User: One tyrosine stands out on this target: it sits on a helix and is the only aromatic residue in the patch the binder covers. The target is a DUF4878 domain-containing protein from Flavobacterium, and the binder is a nanobody. What does the starting design do with that tyrosine?

Target: MKKNYILILVFFILTLNSCSNSPQIKAESAVKDYLQENLNNPDSYCPISFSKVKTFSSGTNTSYSITHVYSLLNSDKDRVKMTVSFLLNTDFTLQEVELITINGDYGLM
Starting binder: QVQLQESGGGLVQPGGSLRLSCAASGRTSSANGMGWFRQAPGKGREFVASINGSGSRTDYTDSVKGRFTISRDNAKNTMYLQMNNLKPEDTATYYCARGPFSNFRYYADLAGHWGQGTQVTVSS

Modelled complex:
Amino acid sequence: MKKNYILILVFFILTLNSCSNSPQIKAESAVKDYLQENLNNPDSYCPISFSKVKTFSSGTNTSYSITHVYSLLNSDKDRVKMTVSFLLNTDFTLQEVELITINGDYGLM
Amino acid sequence: QVQLQESGGGLVQPGGSLRLSCAASGRTSSANGMGWFRQAPGKGREFVASINGSGSRTDYTDSVKGRFTISRDNAKNTMYLQMNNLKPEDTATYYCARGPFSNFRYYADLAGHWGQGTQVTVSS
């Protein structure tokens, strides 16, 4: 049943709205926007999860790191699961993107 | 939408050099991966080289290591492939690729955009 997912989504939205300018929300939005513009087939993109954002500081600079799990259709029309790490600048523009695992991941690690 | 245009191909003698360019236009980001592939007549498309957004990590297929150098100039949204000591087996159509990340060696179909290709012919 979808009832539990709706309650979890509503609760998550309510907590995010109380922290609407948080680095977590900004990082997730930047990642989704980046993927929409850079994927071959963005209509097949399905987000699964985001890690908690990590903050890194070096001197006067701050960077954010977030891991995202999502799926999409490959060129053979098979659905593949991606685990990808994103590094963001202080202004939440993308600095670096690194693929960690793909699809079952286990055969590719 | 991102568009990619390769240039710099041509006819060259064995031992010669060429420099390929791939200019990206449209909505671009410096975080994305870029790479080069090649396809000889009657063969499948083969990974040649890749570079991450900052240029700090590069990867090459074994047959071009030490002869080819990939680089990028993010201010110009352009990626380069310097090809030295060219051999007849380097003859192919060379394609640039751009995607969300740079792991193109094993994941070519993860590229989001491809150029139209530029011909490199190495012949005496």

Reply: The tyrosine is the target's Tyr34, and three binder residues meet it. Ser29 and Asn32 in CDR1 pack against it, and Pro100 in CDR3 reaches it with a backbone hydrogen bond. Further along, the binder's Phe101 sits among the target's Met82, Val84 and Leu99, while Arg27 and Arg57 form salt bridges with the target's Glu37 and Glu98. Binder numbers simply count along the chain. The structures and every effect on binding are a prediction model's reasonable guesses; none of it is measured.

User: Start with the first trial, G53S/P100F. In the parent sequence, the binder's Gly53 in CDR2 only grazes the target's Glu96, while Pro100 holds Tyr34 through its backbone and packs on Asn38. True or false: the pair of edits is predicted to boost the binder's affinity for the target.

Reply: False; predicted affinity goes down. The model finds no reliable placement for the variant, so new contacts can't be read. Phenylalanine is bulkier than proline and may crowd the spot beside Tyr34, but the edits come together and neither can be blamed alone. The parent sequence stays.

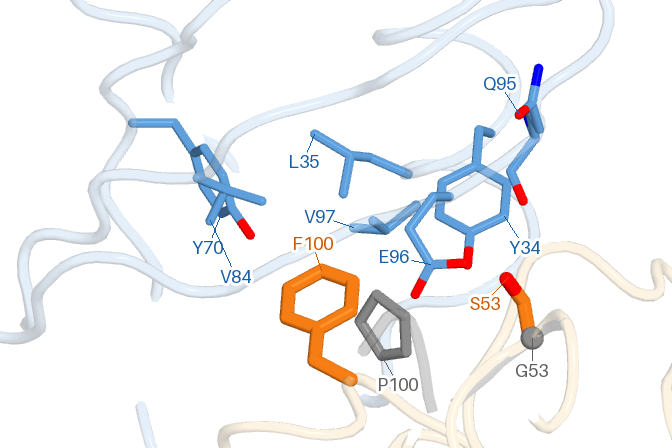
G53S/P100F laid onto the earlier pose, with old side chains in gray, new ones in orange and target residues including Tyr34, Glu96 and Val97 in blue. Only one of the repeated predictions is pictured each time, with dashes for its possible hydrogen bonds; some don't hold up in repeat predictions, and the text doesn't count them.

User: Next is N103Y, in CDR3. The binder's Asn103 packs on the target's Leu99. Determine whether predicted binding rises after this edit.

Reply: No, it is predicted to stay flat. Tyr103 packs on the target's Leu99 and adds Leu108. The binder's Asp109 also gains a hydrogen bond to the backbone of Ser75, and Asn32 gains a backbone bond to Tyr34. Against that, the binder's Tyr107 lets go of Leu99 and Leu108, so the new ring may largely replace a neighbor's contacts. The parent sequence is unchanged.

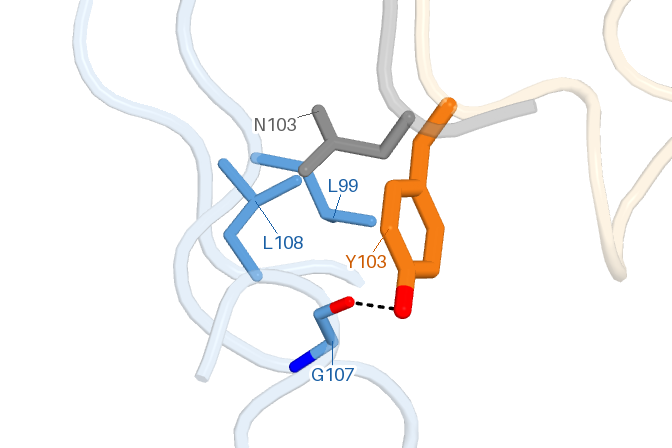
N103Y beside the target's Leu99, Gly107 and Leu108.

User: What is the expected affinity change for the A111Y variant? The binder's Ala111, late in CDR3, makes only slight contact with the target's Asn40.

Reply: None to speak of, by the prediction. Tyr111 touches Asn40 just as lightly. Elsewhere, the binder's Ala31 loses its packing on Gln95, and Tyr107 loses Leu99 and Ile102. A large side chain that finds no new partner plausibly adds little, though the lost contacts might have suggested a cost. This edit isn't carried forward.

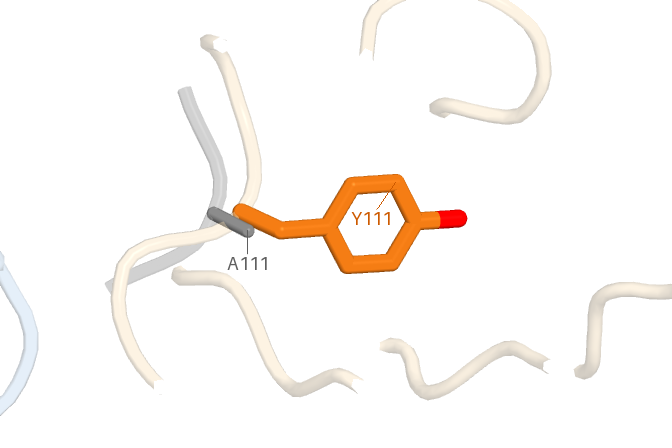
A111Y in CDR3, with no target residue close enough to be drawn.

User: True or false: D109S is predicted to boost the binder's affinity for the target. In the parent sequence, the binder's Asp109 in CDR3 has only a light touch on the target's Ser75.

Reply: False; predicted affinity stays level. Ser109 has the same light touch on Ser75. With so little contact before or after, swapping a charged side chain for a small polar one probably has little to act on here. Asp109 remains in the parent sequence.

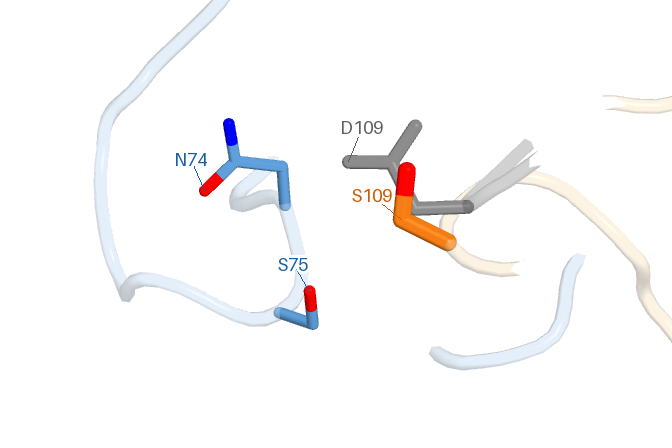
D109S near the target's Asn74 and Ser75.

User: Now R98P, at the start of CDR3. The binder's Arg98 brushes the target's Asn38. Determine whether predicted binding rises.

Reply: No, it is predicted to fall a long way, and no dependable pose emerges. Losing such a slight contact doesn't explain a drop this large. Proline is stiffer than arginine and may disturb the loop, but that is an inference. Arg98 stays.

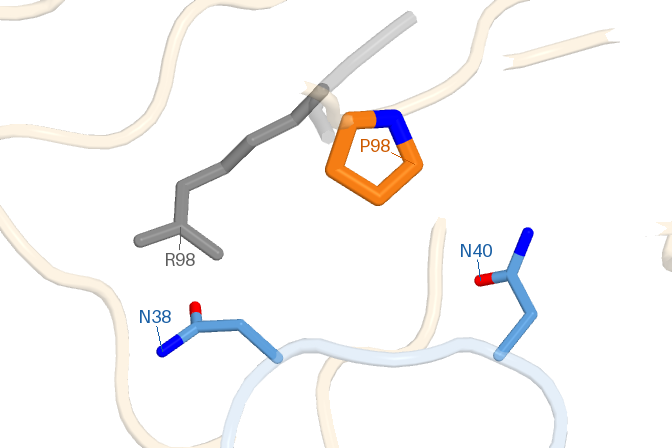
R98P near the target's Asn38 and Asn40.

User: What is the expected affinity change for the N32D/G53W variant? The binder's Asn32 in CDR1 packs on the target's Tyr34, and Gly53 in CDR2 barely reaches Glu96.

Reply: A large decrease is predicted, again without a trustworthy pose. Aspartate brings a negative charge near Tyr34, and tryptophan is far larger than glycine. Either might do harm, and this trial can't separate them. Neither edit is kept.

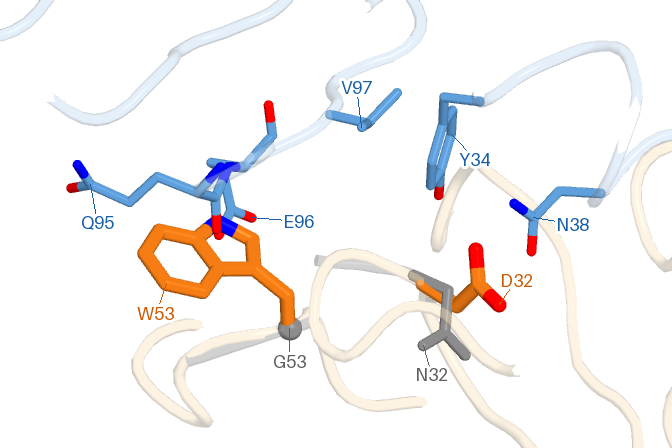
N32D/G53W laid onto the earlier pose, near target residues including Tyr34, Asn38, Gln95 and Glu96.

User: True or false: F101K is predicted to boost affinity for the target. The binder's Phe101, in the middle of CDR3, packs on the target's Met82, Val84 and Leu99.

Reply: False; predicted affinity goes down sharply. The model can't settle on a pose for the variant. The likely reason is polarity: lysine carries a charge into a place where phenylalanine meets three greasy side chains. Phe101 stays in the parent sequence.

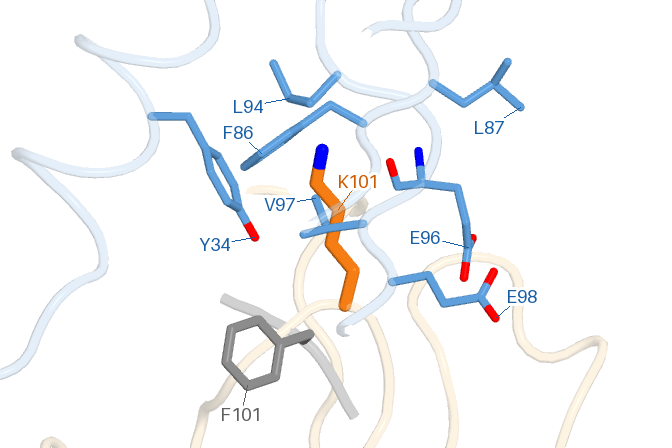
F101K laid onto the earlier pose, near target residues including Leu94, Glu96, Val97 and Glu98.

User: Then G112F, near the end of CDR3. The binder's Gly112 lightly touches the target's Asn38, Leu39 and Asn40. Determine whether predicted binding rises.

Reply: No, it is predicted to stay flat. Phe112 packs on the target's Tyr34, Asn38 and Leu39, and its backbone bonds to Asn40. The binder's Gly53 also gains a backbone bond to Glu96. But Ser29 leaves Tyr34, and Pro100 loses both its bond to Tyr34 and its packing on Asn38. The gains and losses may roughly cancel. Gly112 stays for now.

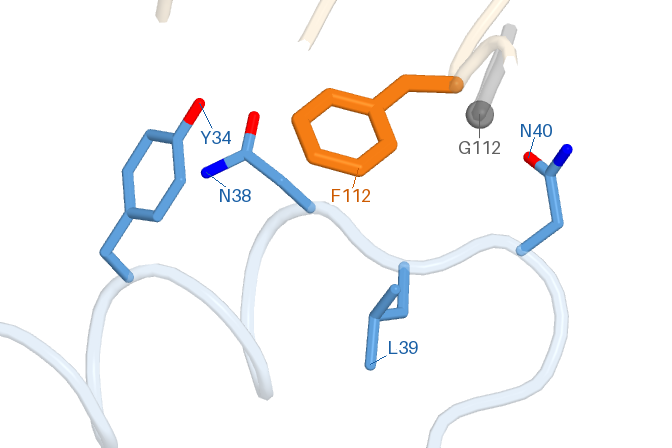
G112F beside the target's Tyr34, Asn38, Leu39 and Asn40.

User: What is the expected affinity change for N103L/G112Y? The starting contacts are the same: the binder's Asn103 on the target's Leu99, and Gly112 lightly against Asn38, Leu39 and Asn40.

Reply: An increase is predicted, and both edits join the parent sequence. Leu103 still packs on Leu99. Tyr112 packs on the target's Tyr34, Asn38 and Leu39, and hydrogen-bonds to Tyr34. The whole pose shifts: the binder's Pro100 moves from Tyr34 and Asn38 to Val97, Ser102 gains Leu99, Gly53 gains a backbone bond to Glu96, and Ser29 leaves Tyr34. Tyrosine can hydrogen-bond through its side chain where phenylalanine can't, which may help, but Leu103 arrives in the same trial and the credit stays shared.

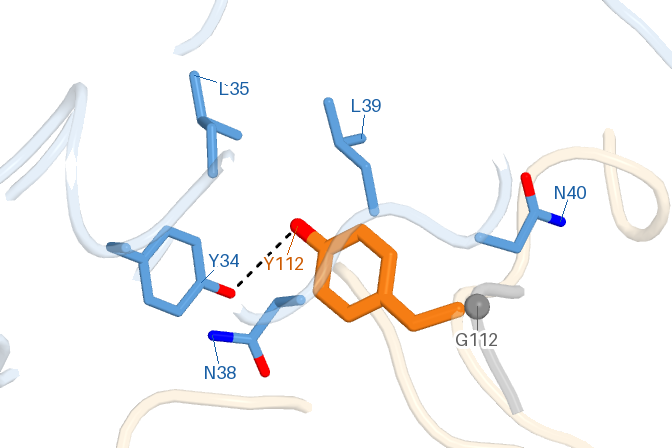
G112Y beside the target's Tyr34, Asn38, Leu39 and Asn40.

User: From that new parent sequence, P100W. The binder's Pro100 now packs on the target's Val97. True or false: this edit is predicted to boost affinity.

Reply: False; predicted affinity drops heavily, and the pose is unreliable. Tryptophan's size is the likely problem, since the position has little evident room for a large ring. Pro100 is retained.

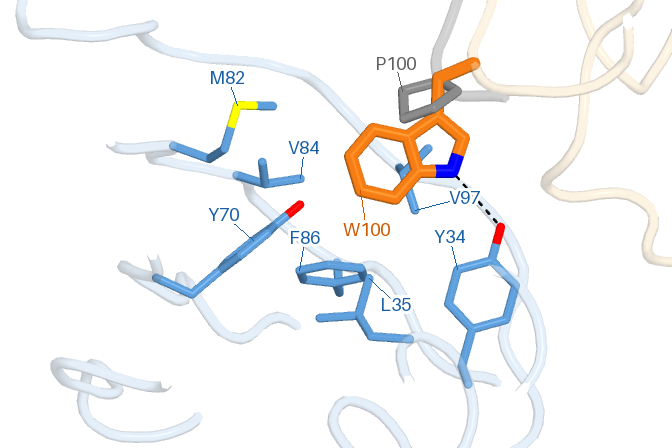
P100W near target residues including Tyr34, Leu35, Met82 and Val97.

User: Next, R98S/Y106R, both in CDR3. The binder's Arg98 now hydrogen-bonds to the target's Asn38, and the binder's Tyr106 packs on Leu108. Determine whether predicted binding rises.

Reply: Yes, it is predicted to rise, and both edits enter the parent sequence. Ser98 has no lasting contact with the target, while the binder's Arg106 lies lightly against the target's Asp105 and Tyr106. Elsewhere, the binder's Ser54 gains a hydrogen bond to Glu96, and Ser102 packs on Leu108. Arginine's positive charge may suit the neighborhood of Asp105, but the contact is slight and the two edits aren't tested apart.

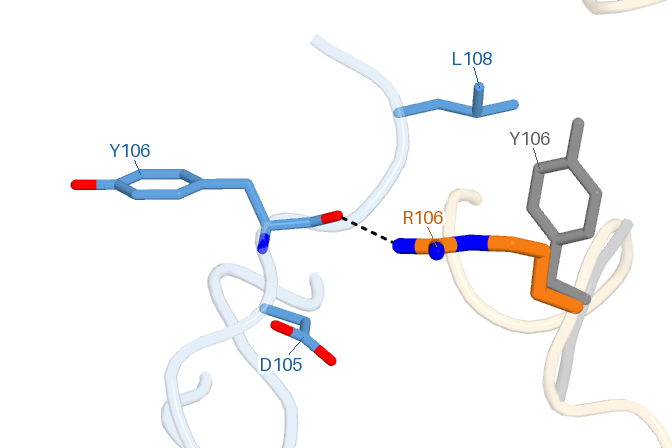
Y106R near the target's Asp105, Tyr106 and Leu108.

User: What is the expected affinity change for S54T/S102F? The binder's Ser54 in CDR2 bonds to the target's Glu96 through both backbone and side chain, and Ser102 in CDR3 packs on Gly107 and Leu108.

Reply: A decrease is predicted. Phe102 packs on the target's Val84, Val97, Glu98 and Leu99, but Thr54 keeps no steady contact. The binder's Asn52 and Gly53 lose Glu96 too, and Leu110 trades Met82 for Leu72. The weakened hold on Glu96 plausibly outweighs the added ring contacts, though the trial doesn't show which edit causes it. Both serines stay.

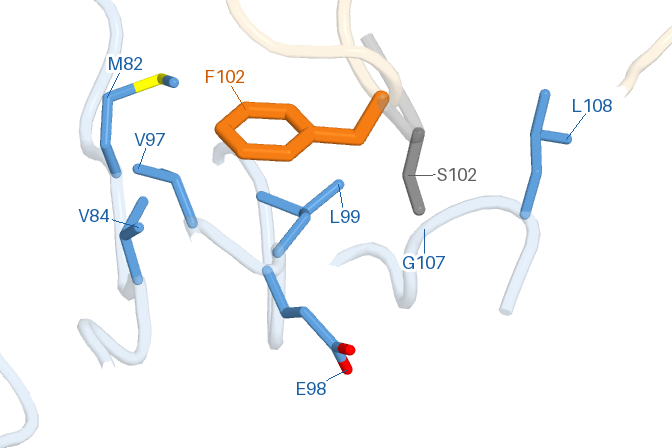
S102F near target residues including Val84, Val97, Leu99 and Leu108.

User: True or false: L103F/D109F is predicted to boost affinity. The binder's Leu103 lightly touches the target's Met82 and Leu99. Asp109 now packs on Ser75 and hydrogen-bonds to both its side chain and its backbone.

Reply: False; predicted affinity falls far. Phe103 packs on Met82 and Leu99, but the binder's Phe109 turns to the target's Met109 and gives up Ser75. The pose shifts, and the contacts of Ala31, Asn52 and Gly53 with Glu96 disappear, despite gains at Ser29, Arg57 and Tyr107. Phenylalanine can't replace aspartate's polar side-chain bonds, a likely part of the loss, but the edits remain entangled. Neither is kept.

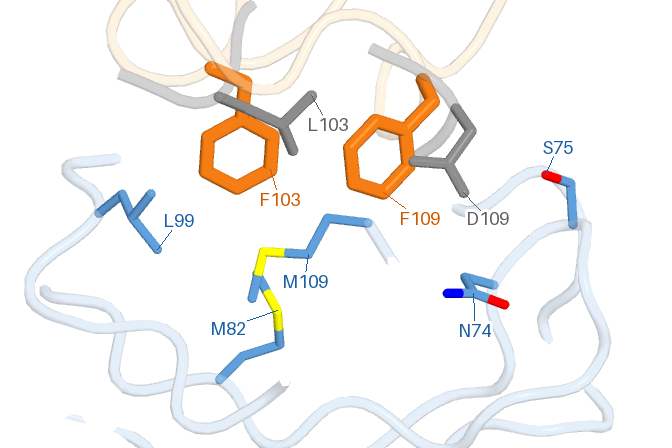
L103F/D109F near target residues including Ser75, Met82, Leu99 and Met109.

User: Next comes A31W/Y112A. The binder's Ala31 in CDR1 packs on the target's Leu94, Gln95 and Glu96. Tyr112 packs on Tyr34, Asn38 and Leu39, with a hydrogen bond to Tyr34. Determine whether predicted binding rises.

Reply: No, it is predicted to fall by a large margin, with no clear pose to read. The trial puts a very large side chain where a small one fits and removes a ring that meets Tyr34. Either change could hurt, and the prediction doesn't divide the blame. Ala31 and Tyr112 stay.

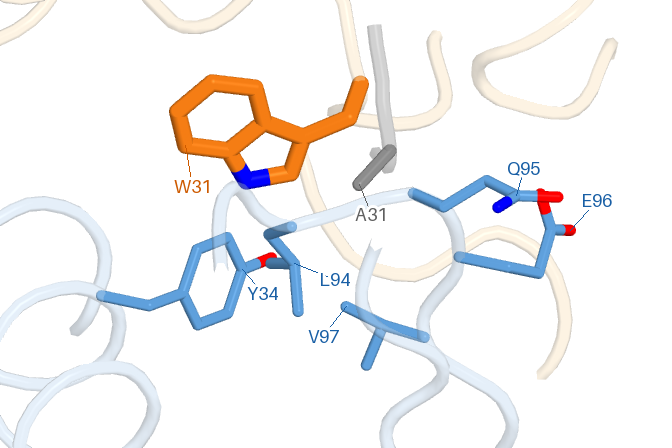
A31W near target residues including Tyr34, Leu94, Gln95 and Glu96.

User: What is the expected affinity change for Y107R/D109Y? The binder's Tyr107 packs on the target's Ile102, and Asp109 keeps its hydrogen bonds and packing at Ser75.

Reply: A large decrease is predicted, and the variant's pose can't be trusted. Arginine sets a charge beside greasy Ile102, while tyrosine replaces the small acid at Ser75. Both look like poor exchanges, but they are only tested together. The parent sequence holds.

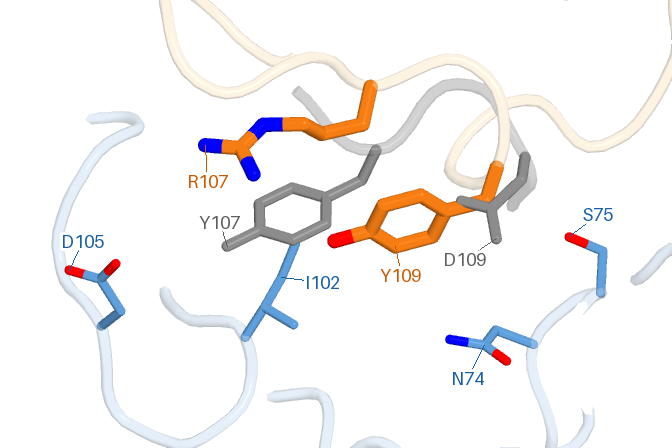
Y107R/D109Y near the target's Asn74, Ser75, Ile102 and Asp105.

User: Y112H changes just one residue. The binder's Tyr112 still packs on the target's Tyr34, Asn38 and Leu39 and bonds to Tyr34. True or false: the edit is predicted to boost affinity.

Reply: False; predicted affinity falls far. Yet His112 keeps all three packing contacts and hydrogen-bonds to the backbone of Asn38. The binder's Arg27 gains packing on Glu37, and Leu110 gains Val80. The listed losses are the bond to Tyr34 and Asp109's bond to the backbone of Ser75. Those contacts alone don't explain so large a drop. Tyr112 stays.

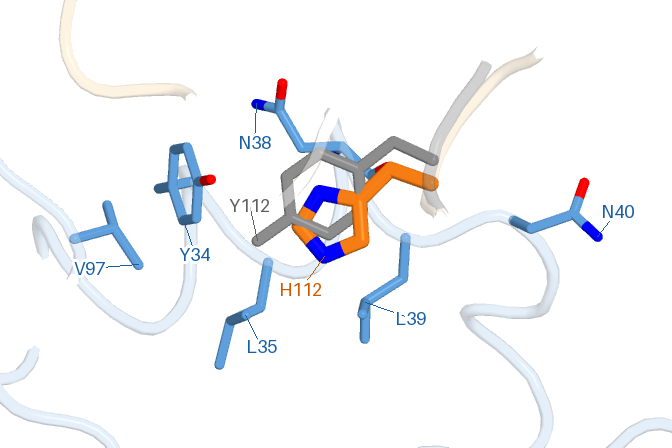
Y112H near target residues including Tyr34, Asn38, Leu39 and Asn40.

User: Then S102G, also alone. The binder's Ser102 packs on the target's Gly107 and Leu108. Determine whether predicted binding rises.

Reply: Yes, it is predicted to rise, and Gly102 joins the parent sequence. The contacts don't explain why: Gly102 merely grazes the target's Val97, and the binder's Ala111 loses a backbone bond to Asn40. The result shows only that the model favors the smaller residue here.

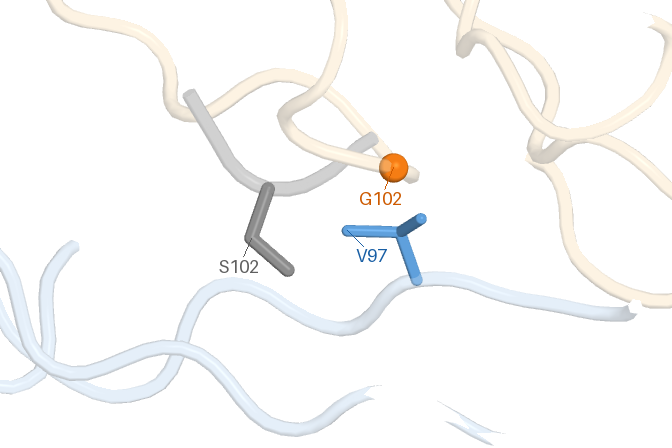
S102G near the target's Val97, with the old binder laid onto the new pose.

User: What is the expected affinity change for G53W/A108E? The binder's Gly53 has a backbone bond to the target's Glu96, and Ala108 in CDR3 skims Ser75.

Reply: A decrease is predicted. Trp53 packs on Gln95 and Glu96 but loses the backbone bond, and Glu108 finds no steady partner. Gains appear at the binder's Arg27, Phe101 and Ala111, so the contact changes don't settle the matter. Losing the bond to Glu96 may contribute. Gly53 and Ala108 stay.

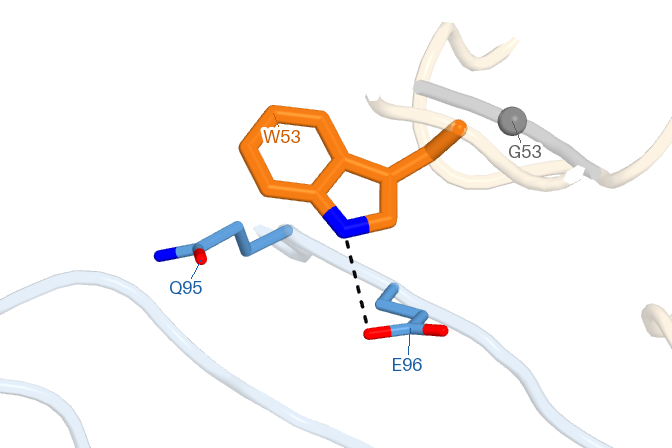
G53W beside the target's Gln95 and Glu96.

User: True or false: G102R/Y112D is predicted to boost affinity. The binder's Gly102 just touches the target's Val97, and Tyr112 now has a backbone bond to Asn40.

Reply: False; predicted affinity falls far. Arg102 packs on the target's Leu99, Leu108 and Met109 and bonds to the backbones of Leu99 and Tyr106. Asp112 packs on Asn38 but loses the bond to Asn40, and the binder's Asn32 loses its bond to Asn38. Arg102's many contacts make the size of the drop hard to explain. Neither edit is carried forward.

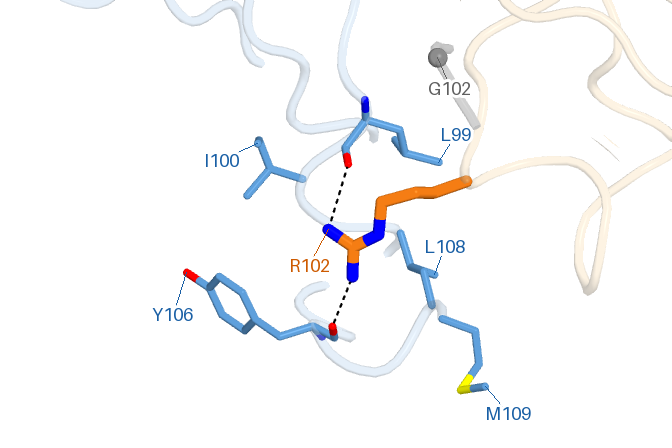
G102R near target residues including Leu99, Tyr106, Leu108 and Met109, with the old binder laid onto the new pose.

User: Which sequence stands as the overall best, and how does it compare with the start?

Reply: It is the parent sequence carrying N103L/G112Y, R98S/Y106R and S102G. Its predicted affinity is far better than the starting design's, and its modelled interface is confident.

Best design: QVQLQESGGGLVQPGGSLRLSCAASGRTSSANGMGWFRQAPGKGREFVASINGSGSRTDYTDSVKGRFTISRDNAKNTMYLQMNNLKPEDTATYYCASGPFGLFRRYADLAYHWGQGTQVTVSS

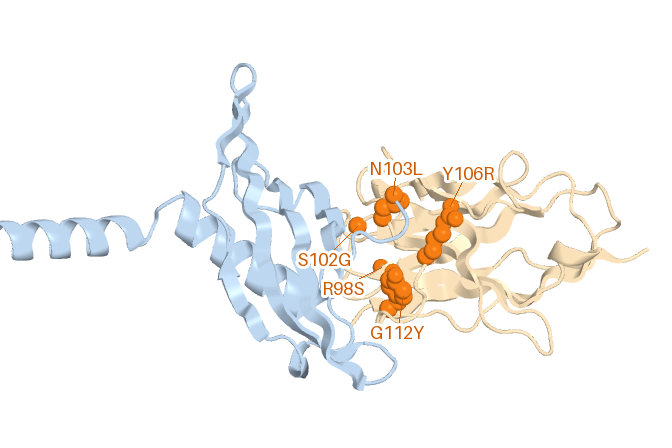
The whole final complex, with the target in pale blue, the binder in pale orange and the side chains that differ from the start as orange spheres.

User: So what does this target want from a binder?

Reply: The predictions favor a greasy aromatic at binder position 101, where Phe101 now packs on the target's Leu39, Leu72 and Met82; lysine there is heavily disfavored. They favor compact Pro100 against the helix, with both larger rings tried there doing worse. Position 112 favors tyrosine over histidine, while phenylalanine, tried only in the starting design, changes nothing.

Around the target's Glu96, small CDR2 residues serve best: Asn52 packs on it, and Gly53 and Ser54 bond to it. Every trial that alters Gly53 or Ser54 is predicted to lose, though always alongside another edit. Arg57 adds a matching positive charge for Glu98. In CDR1, Asn32 bonds to Tyr34 and Asn38, and small Ala31 fits beside Tyr34 and Leu94.

Asp109 suits Ser75 through polar bonds. Serine costs nothing there while the contact is still slight, but both aromatic replacements come in paired trials that fall far. At position 102, small is favored: glycine beats serine, and the larger residues lose in paired trials. Position 98 tolerates serine, at least beside Arg106, but not proline. The things to avoid, then, are charge among the greasy residues, bulk in tight places, and trust in contact number alone, since several variants gain contacts and are still predicted to bind less well.